Client: The target is a DUF6578 domain-containing protein from Nocardioides, in a family whose function is unknown, and the sequence may be one domain of it: MDALVWVDAYEVQCCGEPFTVGLNVTWPMSGQLNIAAFMELTGADTAASVSMAVDRHARRAEDTVDHTGTVTRIERYRCRHAQGHVVPGTVEVRPIFEADGWEPEEDGVDFVGYLVTLTDIQRAVEG
The starting binder is a 120-residue nanobody, numbered sequentially along the chain: QVQLQESGGGLVQPGGSLRLSCAASGLTLSTYTTSWYRQAPGKERELVATTFSGSGRTQYADSVKGRFTISRDNAKNTVSLQMNSLKPEDTAVYYCNLTEYFVPRRYKYWGQGTQVTVSS

This is the structural model for those sequences.
């Protein structure tokens, strides 16, 4: 019933809209995940549970499928990076109720995105 | 081979203006999120302005809002930073930055910087 979906900061900042717990959303999603990178960010158990990521930048339209669902939990991720990789021990995770995608950068700490729990997730009918 | 080159820096009096430019070779800037950062002596590098690929949305540090404008010229493959009403605290080396996303990872590419000095 629940799906764990990554919403990268870039996806909201570039091209998305704010969202909140309780909102019904329709998002383009890809199941083609960079597992090694998610393991660095979230740890192995959480990475294994991430099913999809929002992707508004797929090279081909058929590489994503719109899904609808209701937001029930949002966790904000921040960390430091070195040469594209998460610096161990620097990941901060905070549950939040509203996600607007705009966090100031501070002292090399990156706002990376949100791990979102959706309920009643369904593939959207082509409109 | 990706290369970024900043230009347009210099010495200017308080209240003056400068226009920085970032030119790229080896890639097309319009497909990347492009930012200007600055670093003053003894301080950490800070974000100044960003233009996001796709939507063209922009973001500015609070300290420069209303004074600085980031813009993109796709025909010239350049990104510029118009800096007006310059203050001594704007003195820094200004860097052009590109961000490439491999979600959730991201890679940043940097230019060599251009010096901006605001002094009486």
């Amino acid at each position: 019933m629940d799906a764990l979906v990554w919403v990268d900061a870039y996806e909201v900042q570039c091209c998305g809209e704010p969202f909140t717990v309780g909102l019904n959303v329709t998002w383009p999603m890809s199941g083609q995940l960079n597992i090694a990178a998610f393991m660095e960010l979230t740890g192995a158990d959480t990475a294994a549970s991430v099913s999809m990521a929002v992707d508004r930048h797929a090279r081909r339209a058929e590489d994503t499928v719109d899904h609808t669902g209701t937001v029930t939990r949002i966790e904000r991720y921040r960390c430091r990076h070195a040469q594209g990789h998460v610096v161990p021990g620097t990941v901060e995770v905070r549950p939040i109720f509203e996600a607007d995608g705009w966090e100031p950068e501070e002292d090399g700490v990156d706002f990376v995105g949100y791990l979102v729990t959706l309920t009643d997730i369904q593939r959207a009918v082509e409109g | 081979q990706v290369q970024l080159q900043e230009s347009g820096g210099g010495l200017v009096q308080p209240g003056g203006s400068l226009r920085l430019s970032c030119a790229a070779s080896g890639l097309t800037l319009s497909t990347y999120t492009t930012s200007w950062y600055r670093q003053a002596p003894g301080k950490e590098r800070e974000l100044v302005a960003t233009t996001f690929s796709g939507s063209g949305r922009t973001q500015y540090a609070d300290s420069v809002k209303g004074r600085f404008t980031i813009s993109r010229d796709n025909a010239k493959n350049t990104v510029s930073l118009q800096m007006n009403s310059l203050k001594p605290e704007d003195t820094a080396v200004y860097y052009c930055n590109l961000t490439e996303y491999f979600v959730p990872r991201r890679y940043k590419y940097w230019g060599q910087g251009t010096q901006v000095t605001v002094s009486s």
Where does it sit?

Consultant: On the target's helix from Tyr10 to Cys14, the neighboring loop at Cys15 and Gly16, a greasy patch of Trp6, Ala37, Phe38 and Leu41, and a loop at Gln83 and Gly84. Acidic residues, including Asp8 and Glu40, surround that patch. The binder's CDR2 covers the helix and CDR3 fills the patch. Poses and changes in binding alike are a computer model's output; nobody has observed them in an experiment.

Client: Start with CDR1, where the binder's Thr31 has no steady target contact. Had T31L been chosen, would the binder hold the target more firmly?

Consultant: No, about as firmly as before, by prediction, so the starting design remains the incumbent. Leu31 finds no steady contact either, which fits a neutral result.

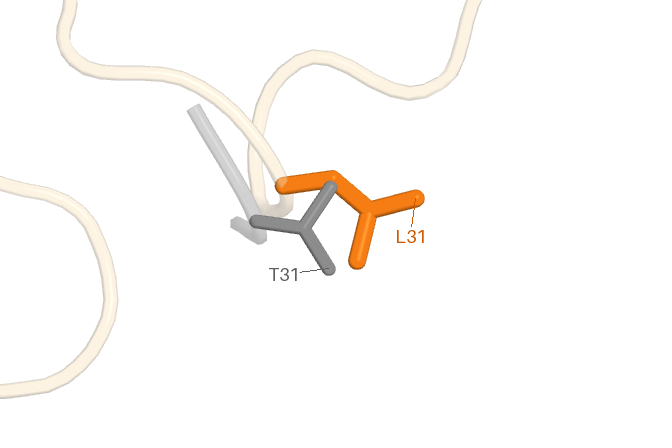
T31L, with the old side chain in gray and the new one in orange; no target residue is close enough to be drawn. Here and below, any dashes link polar atoms that lie close in one sampled model; a bond that most other predictions lack is treated as absent in the text.

Client: In CDR2, Phe52 packs against the target's Gln13 and Cys14, while Arg57's side chain bonds to the backbone of Val12, Gln13, Cys14 and Gly16. I'm curious whether F52Y + R57S leaves the target bound more firmly than the incumbent does.

Consultant: Less firmly, the model predicts, so neither substitution is kept. Tyr52 adds contact with Tyr10, but Ser57 keeps only the bond to Cys14's backbone. Serine is probably too short to replace arginine's reach, though the pair was not tested separately.

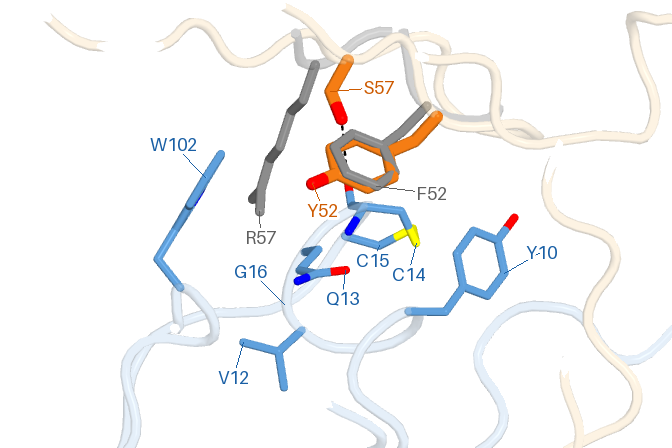
F52Y and R57S beside target residues Tyr10, Gln13, Cys14 and Gly16.

Client: Gly54, also in CDR2, only grazes the target's Cys14. What consequence does G54R have for binding?

Consultant: Binding is predicted to become stronger, and G54R is carried forward. Arg54 packs against Cys14, Cys15 and His57, and its side chain bonds to the backbone of the target's Arg56. Ser53 loses a hydrogen bond to Tyr10, but the long side chain likely more than repays that by adding contact where glycine had almost none.

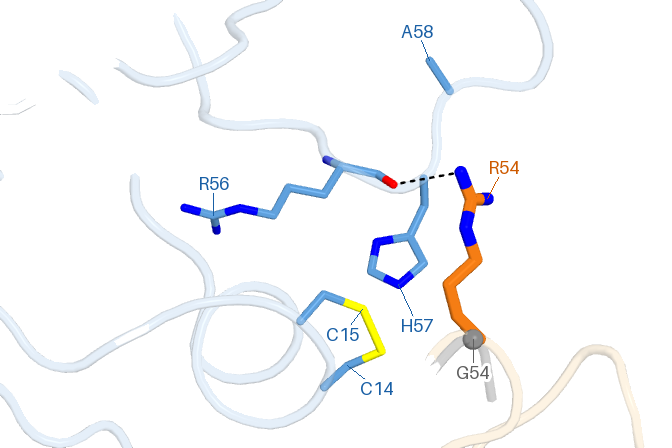
G54R beside target residues Cys14, Cys15, Arg56 and His57.

Client: Back in CDR1, Leu29 and Thr34 have no steady target contacts. Is the L29S + T34I variant a stronger or weaker binder than the incumbent?

Consultant: Stronger, by prediction, and both substitutions are carried forward. Neither new side chain touches the target. Instead, Thr31 and Thr33 now pack on Tyr10, and Tyr32's backbone bonds to it. The loop may have resettled, but the contacts don't show how, or which substitution matters.

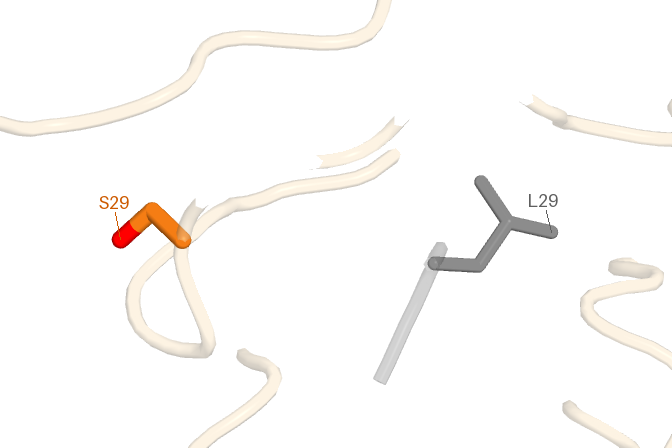
L29S, with the old binder laid onto the new pose; no target residue is close enough to be drawn.

Client: Gln59, at the edge of CDR2, packs on the target's Trp102. In CDR3, Arg105 packs on Ala37 and forms a salt bridge with Glu40. Is Q59N + R105Y an upgrade?

Consultant: No, a predicted downgrade; the incumbent stands. Asn59 keeps Trp102, and Tyr105 touches Ala37, Glu40 and His85, with a hydrogen bond to Glu40. However, neighboring Pro104 loses its packing on Trp6, which may be part of the cost.

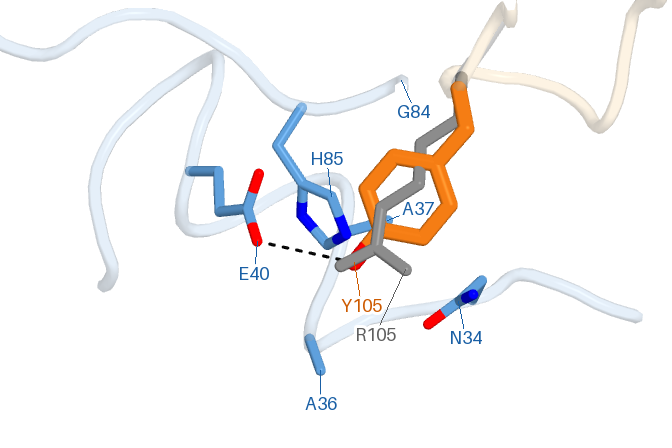
R105Y beside target residues Ala37, Glu40 and His85.

Client: In the incumbent, Phe52 reaches Tyr10, Gln13, Cys14 and Trp102. Had F52N + R105M been chosen, would the binder hold on more firmly?

Consultant: No, less firmly, according to the model, and neither is kept. Asn52 gains hydrogen bonds to Tyr10 and Gln13 but loses Trp102, while Met105 keeps Ala37 and gives up the Glu40 salt bridge. A small polar side chain probably can't replace phenylalanine's broad aromatic surface, though Met105 may contribute.

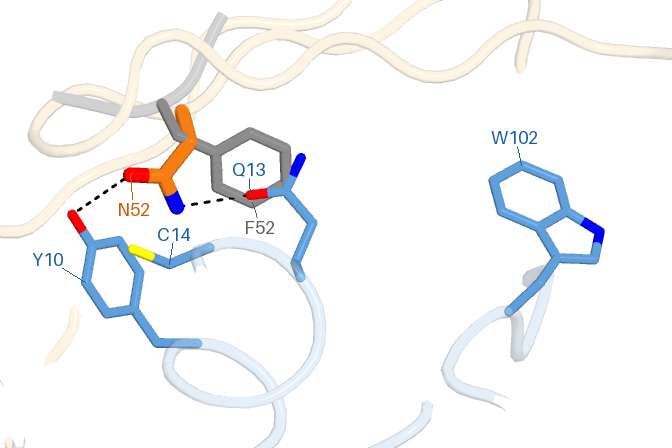
F52N beside target residues Tyr10, Gln13, Cys14 and Trp102.

Client: Arg106, in CDR3, forms a salt bridge with the target's Asp8, packs on His81 and Val112, and bonds to the backbone of Phe111 and Val112. Would R105Y + R106G leave the target bound more firmly than the incumbent does?

Consultant: No, far less firmly, by prediction; the incumbent is unchanged. Tyr105 keeps only Ala37, Gly106 retains just a backbone bond to Asp8, and the whole pose shifts. Glycine has no side chain to supply the lost charge and packing, the likeliest reason for so large a drop.

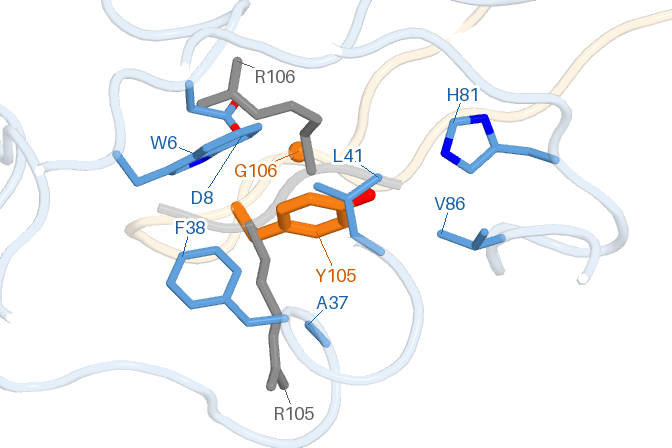
R105Y and R106G, with the old binder laid onto the new pose, beside target residues Asp8, Ala37 and His81.

Client: Now four together: S29F + T31I + T33S + R54L. Ser29 touches nothing, Thr31 and Thr33 pack on Tyr10, and Arg54 packs on Tyr10 and His57. What happens to binding?

Consultant: It is predicted to weaken, so none of the four is kept. Ile31 adds His57, but Ser33 loses Tyr10, Leu54 keeps only His57, and Phe29 still touches nothing. Thinner contact around Tyr10 is a plausible cause, though no single substitution can be blamed.

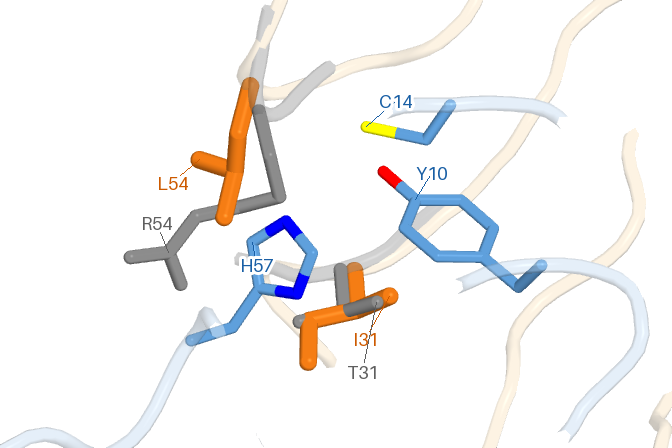
T31I and R54L beside target residues Tyr10, Cys14 and His57.

Client: Pro104 packs on Trp6, Ala37 and Phe38, next to Arg106 with its salt bridge to Asp8. Is P104R + R106E stronger or weaker than the incumbent?

Consultant: Much weaker, the model predicts, and the incumbent stays. It finds no pose reliable enough to read contacts from. Glu106 would bring negative charge toward Asp8, and Arg104 would put a charge against a greasy patch; either could be responsible.

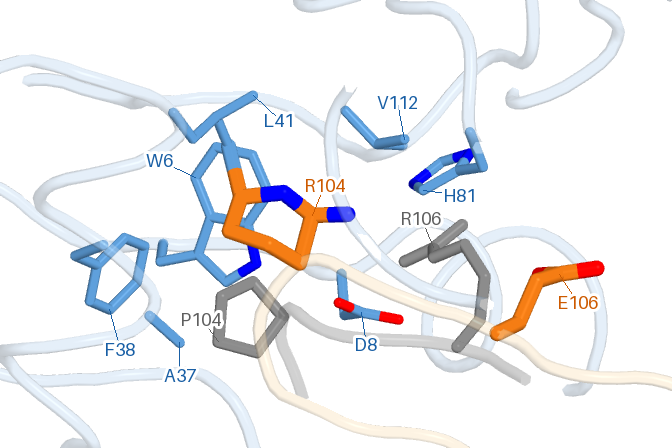
P104R and R106E beside target residues Trp6, Asp8, Ala37 and Phe38.

Client: Is T31A + F52Q an upgrade, given that Thr31 packs on Tyr10 and Phe52 on Tyr10, Gln13, Cys14 and Trp102?

Consultant: No, a downgrade by prediction, and neither is carried forward. Ala31 still touches Tyr10, but Gln52 keeps only Gln13 and Cys14. Losing aromatic surface at position 52 is the likelier cause, although the two were changed together.

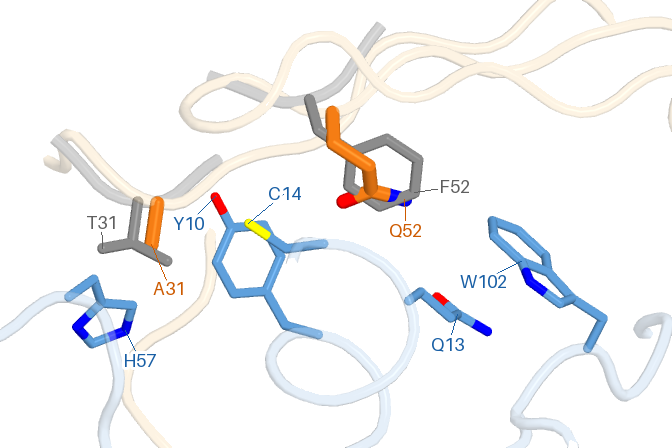
T31A and F52Q beside target residues Tyr10, Gln13, Cys14 and Trp102.

Client: Thr31 had no steady contact in the starting design, but it now packs on Tyr10. Had T31L been chosen here, would the grip be firmer?

Consultant: No, about as firm as before, in the model's estimate, so Thr31 stays. Leu31 packs on both Tyr10 and His57, but Tyr32's backbone bond to Tyr10 and Ser55's bond to Cys14's backbone disappear. Gains and losses may roughly cancel.

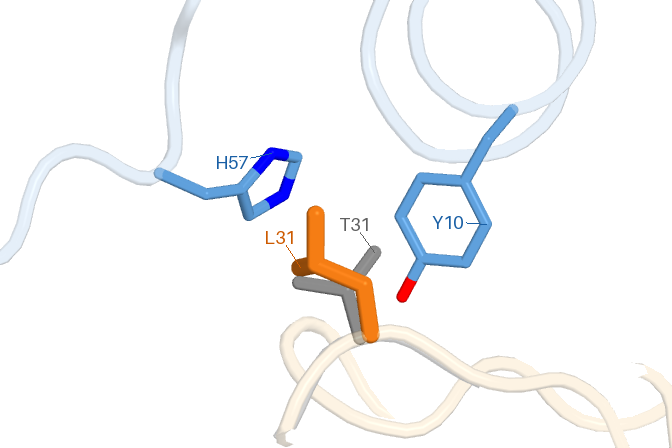
T31L in the later design, beside target residues Tyr10 and His57.

Client: I'd appreciate your insight on R54L + R105L. Arg54 packs on Tyr10 and His57, and Arg105 has Ala37 and the Glu40 salt bridge. Is the target bound more firmly than by the incumbent?

Consultant: Less firmly, by prediction, and both arginines remain. Leu54 keeps the same listed contacts, and Leu105 keeps Ala37 but not the salt bridge. That lost charge pair is the only visible difference, and it may not be the whole explanation.

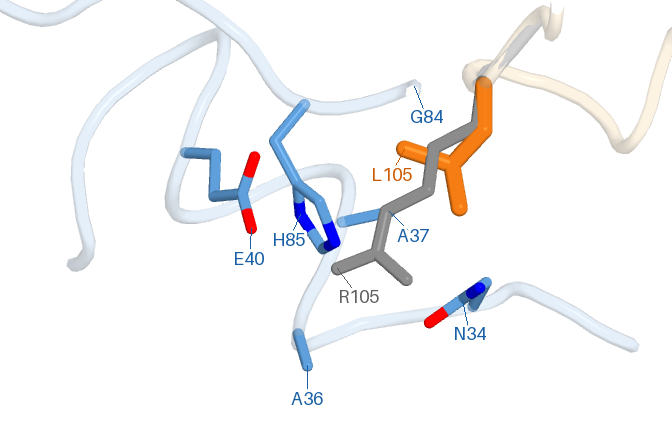
R105L beside target residues Ala37, Glu40 and His85.

Client: What is the consequence of T33S + R54K + S55D + R106S? Thr33 packs on Tyr10, Arg54 on Tyr10 and His57, Ser55 bonds to Cys14's backbone, and Arg106 has its Asp8 salt bridge.

Consultant: Binding is predicted to become much weaker, and nothing is carried forward. Ser33 loses Tyr10, Lys54 keeps His57, and Asp55 switches to Cys15 and His57. Ser106 is left with a faint touch on His81. The missing charge at 106 probably weighs heavily, but four changes are entangled.

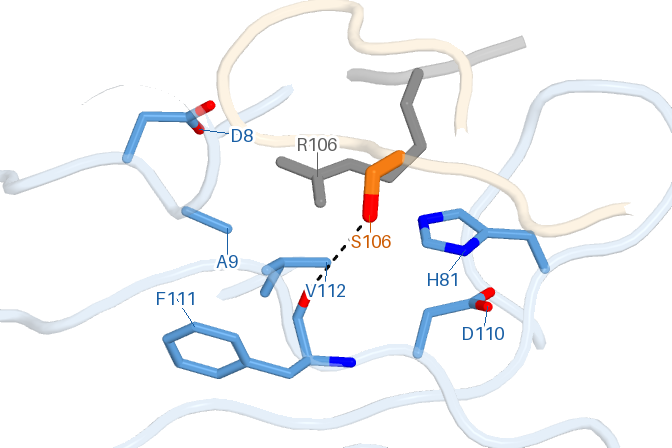
R106S beside target residues Asp8, His81, Phe111 and Val112.

Client: Arg57 now bonds to Gln13's backbone and packs on Cys14, while Tyr101, in CDR3, packs on Tyr10. Is the R57Y + Y101K variant stronger or weaker than the incumbent?

Consultant: Much weaker, by prediction; the incumbent holds. Tyr57 still packs on Cys14 but loses the backbone bond, and Lys101 still packs on Tyr10. Arg106 also loses its bond to Phe111's backbone. The lost hydrogen bonds may contribute, but they hardly account for the size of the drop.

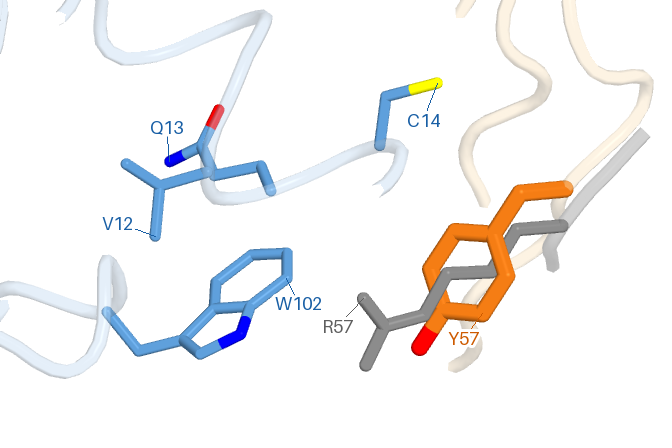
R57Y beside target residues Val12, Gln13, Cys14 and Trp102.

Client: Tyr107, late in CDR3, packs on Gln83 and Gly84. Is R105Y + Y107D an upgrade?

Consultant: No, a predicted downgrade, and neither is kept. Tyr105 packs on Ala37 and Glu40 and hydrogen-bonds to Glu40, while the binder's Asp107 hardly meets Gln83 or Gly84. That lost packing is a reasonable suspect, but the pair can't be separated.

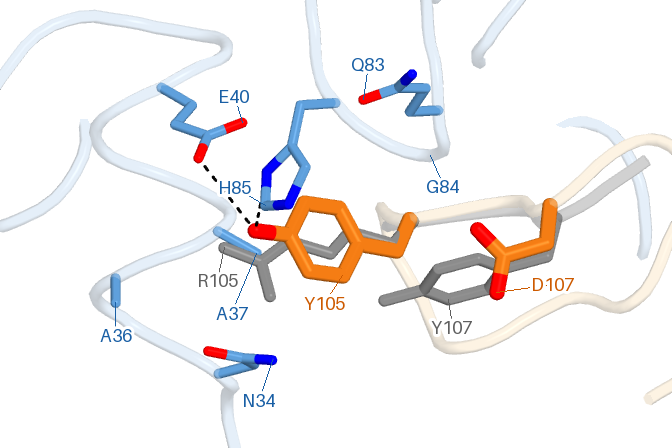
R105Y and Y107D beside target residues Ala37, Glu40, Gln83 and Gly84.

Client: Consider T31L + G56D + R105L + Y107N. Thr31 packs on Tyr10, Gly56 touches nothing, Arg105 has Ala37 and Glu40, and Tyr107 has Gln83 and Gly84. Would the binder hold on more firmly?

Consultant: Yes, more firmly, the model predicts, and all four are carried forward. Leu31 adds His57, Asp56 touches nothing, and Leu105 keeps Ala37 without the salt bridge. Asn107 still packs on Gln83 and Gly84, and its side chain bonds to Gly84's backbone. That polar bond may help, but the credit belongs to the set.

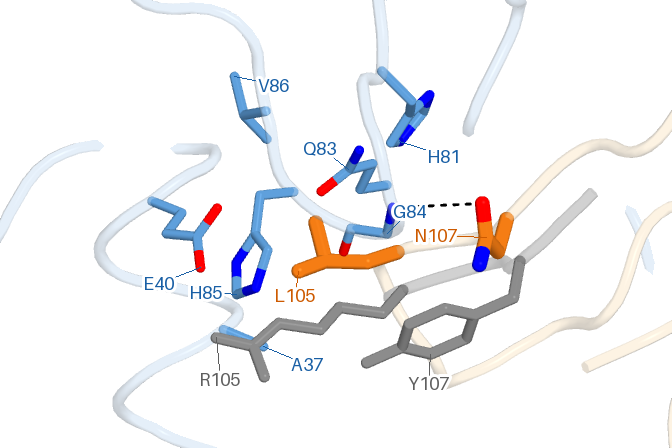
R105L and Y107N beside target residues Ala37, Glu40, Gln83 and Gly84.

Client: Which design ends up best?

Consultant: This last one, predicted to bind far better than the start. It carries L29S, T31L, T34I, G54R, G56D, R105L and Y107N: QVQLQESGGGLVQPGGSLRLSCAASGLTSSLYTISWYRQAPGKERELVATTFSRSDRTQYADSVKGRFTISRDNAKNTVSLQMNSLKPEDTAVYYCNLTEYFVPLRNKYWGQGTQVTVSS

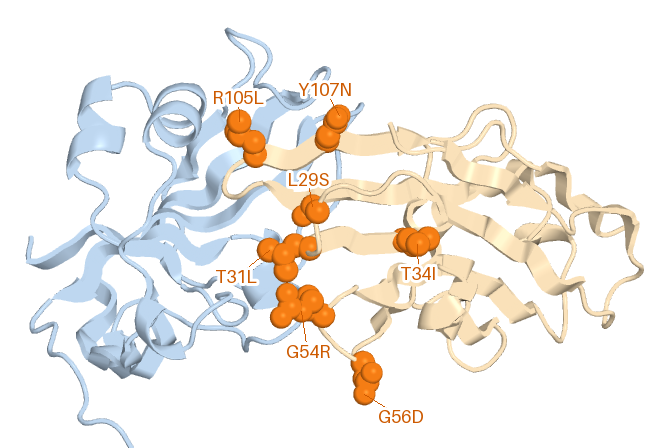
The whole final complex, with the target in pale blue, the binder in pale orange, and the side chains that differ from the start as orange spheres.

Client: So what does this target want from a binder?

Consultant: The predictions favor a positive side chain at 106, between Asp8 and the backbone of Phe111 and Val112; every variant lacking Arg106 falls sharply, always with other changes present. They favor a broad aromatic at 52 against Tyr10, Cys14 and Trp102, and a long arginine at 57 for the helix-end backbone. Replacements at both sites lose, though never tested alone. Arg54 has the clearest support, since G54R wins by itself.

Pro104 suits the greasy patch, though its only replacement came alongside R106E. Position 105 needs contact with Ala37 more clearly than it needs charge: leucine appears in one losing and one winning set, while tyrosine and methionine appear only in losing ones. At 107, a small polar side chain that bonds to Gly84 looks promising, and aspartate doesn't. Leucine at 31 is neutral alone. Above all, avoid negative charge near Asp8, and don't trade broad packing on the helix for small polar groups.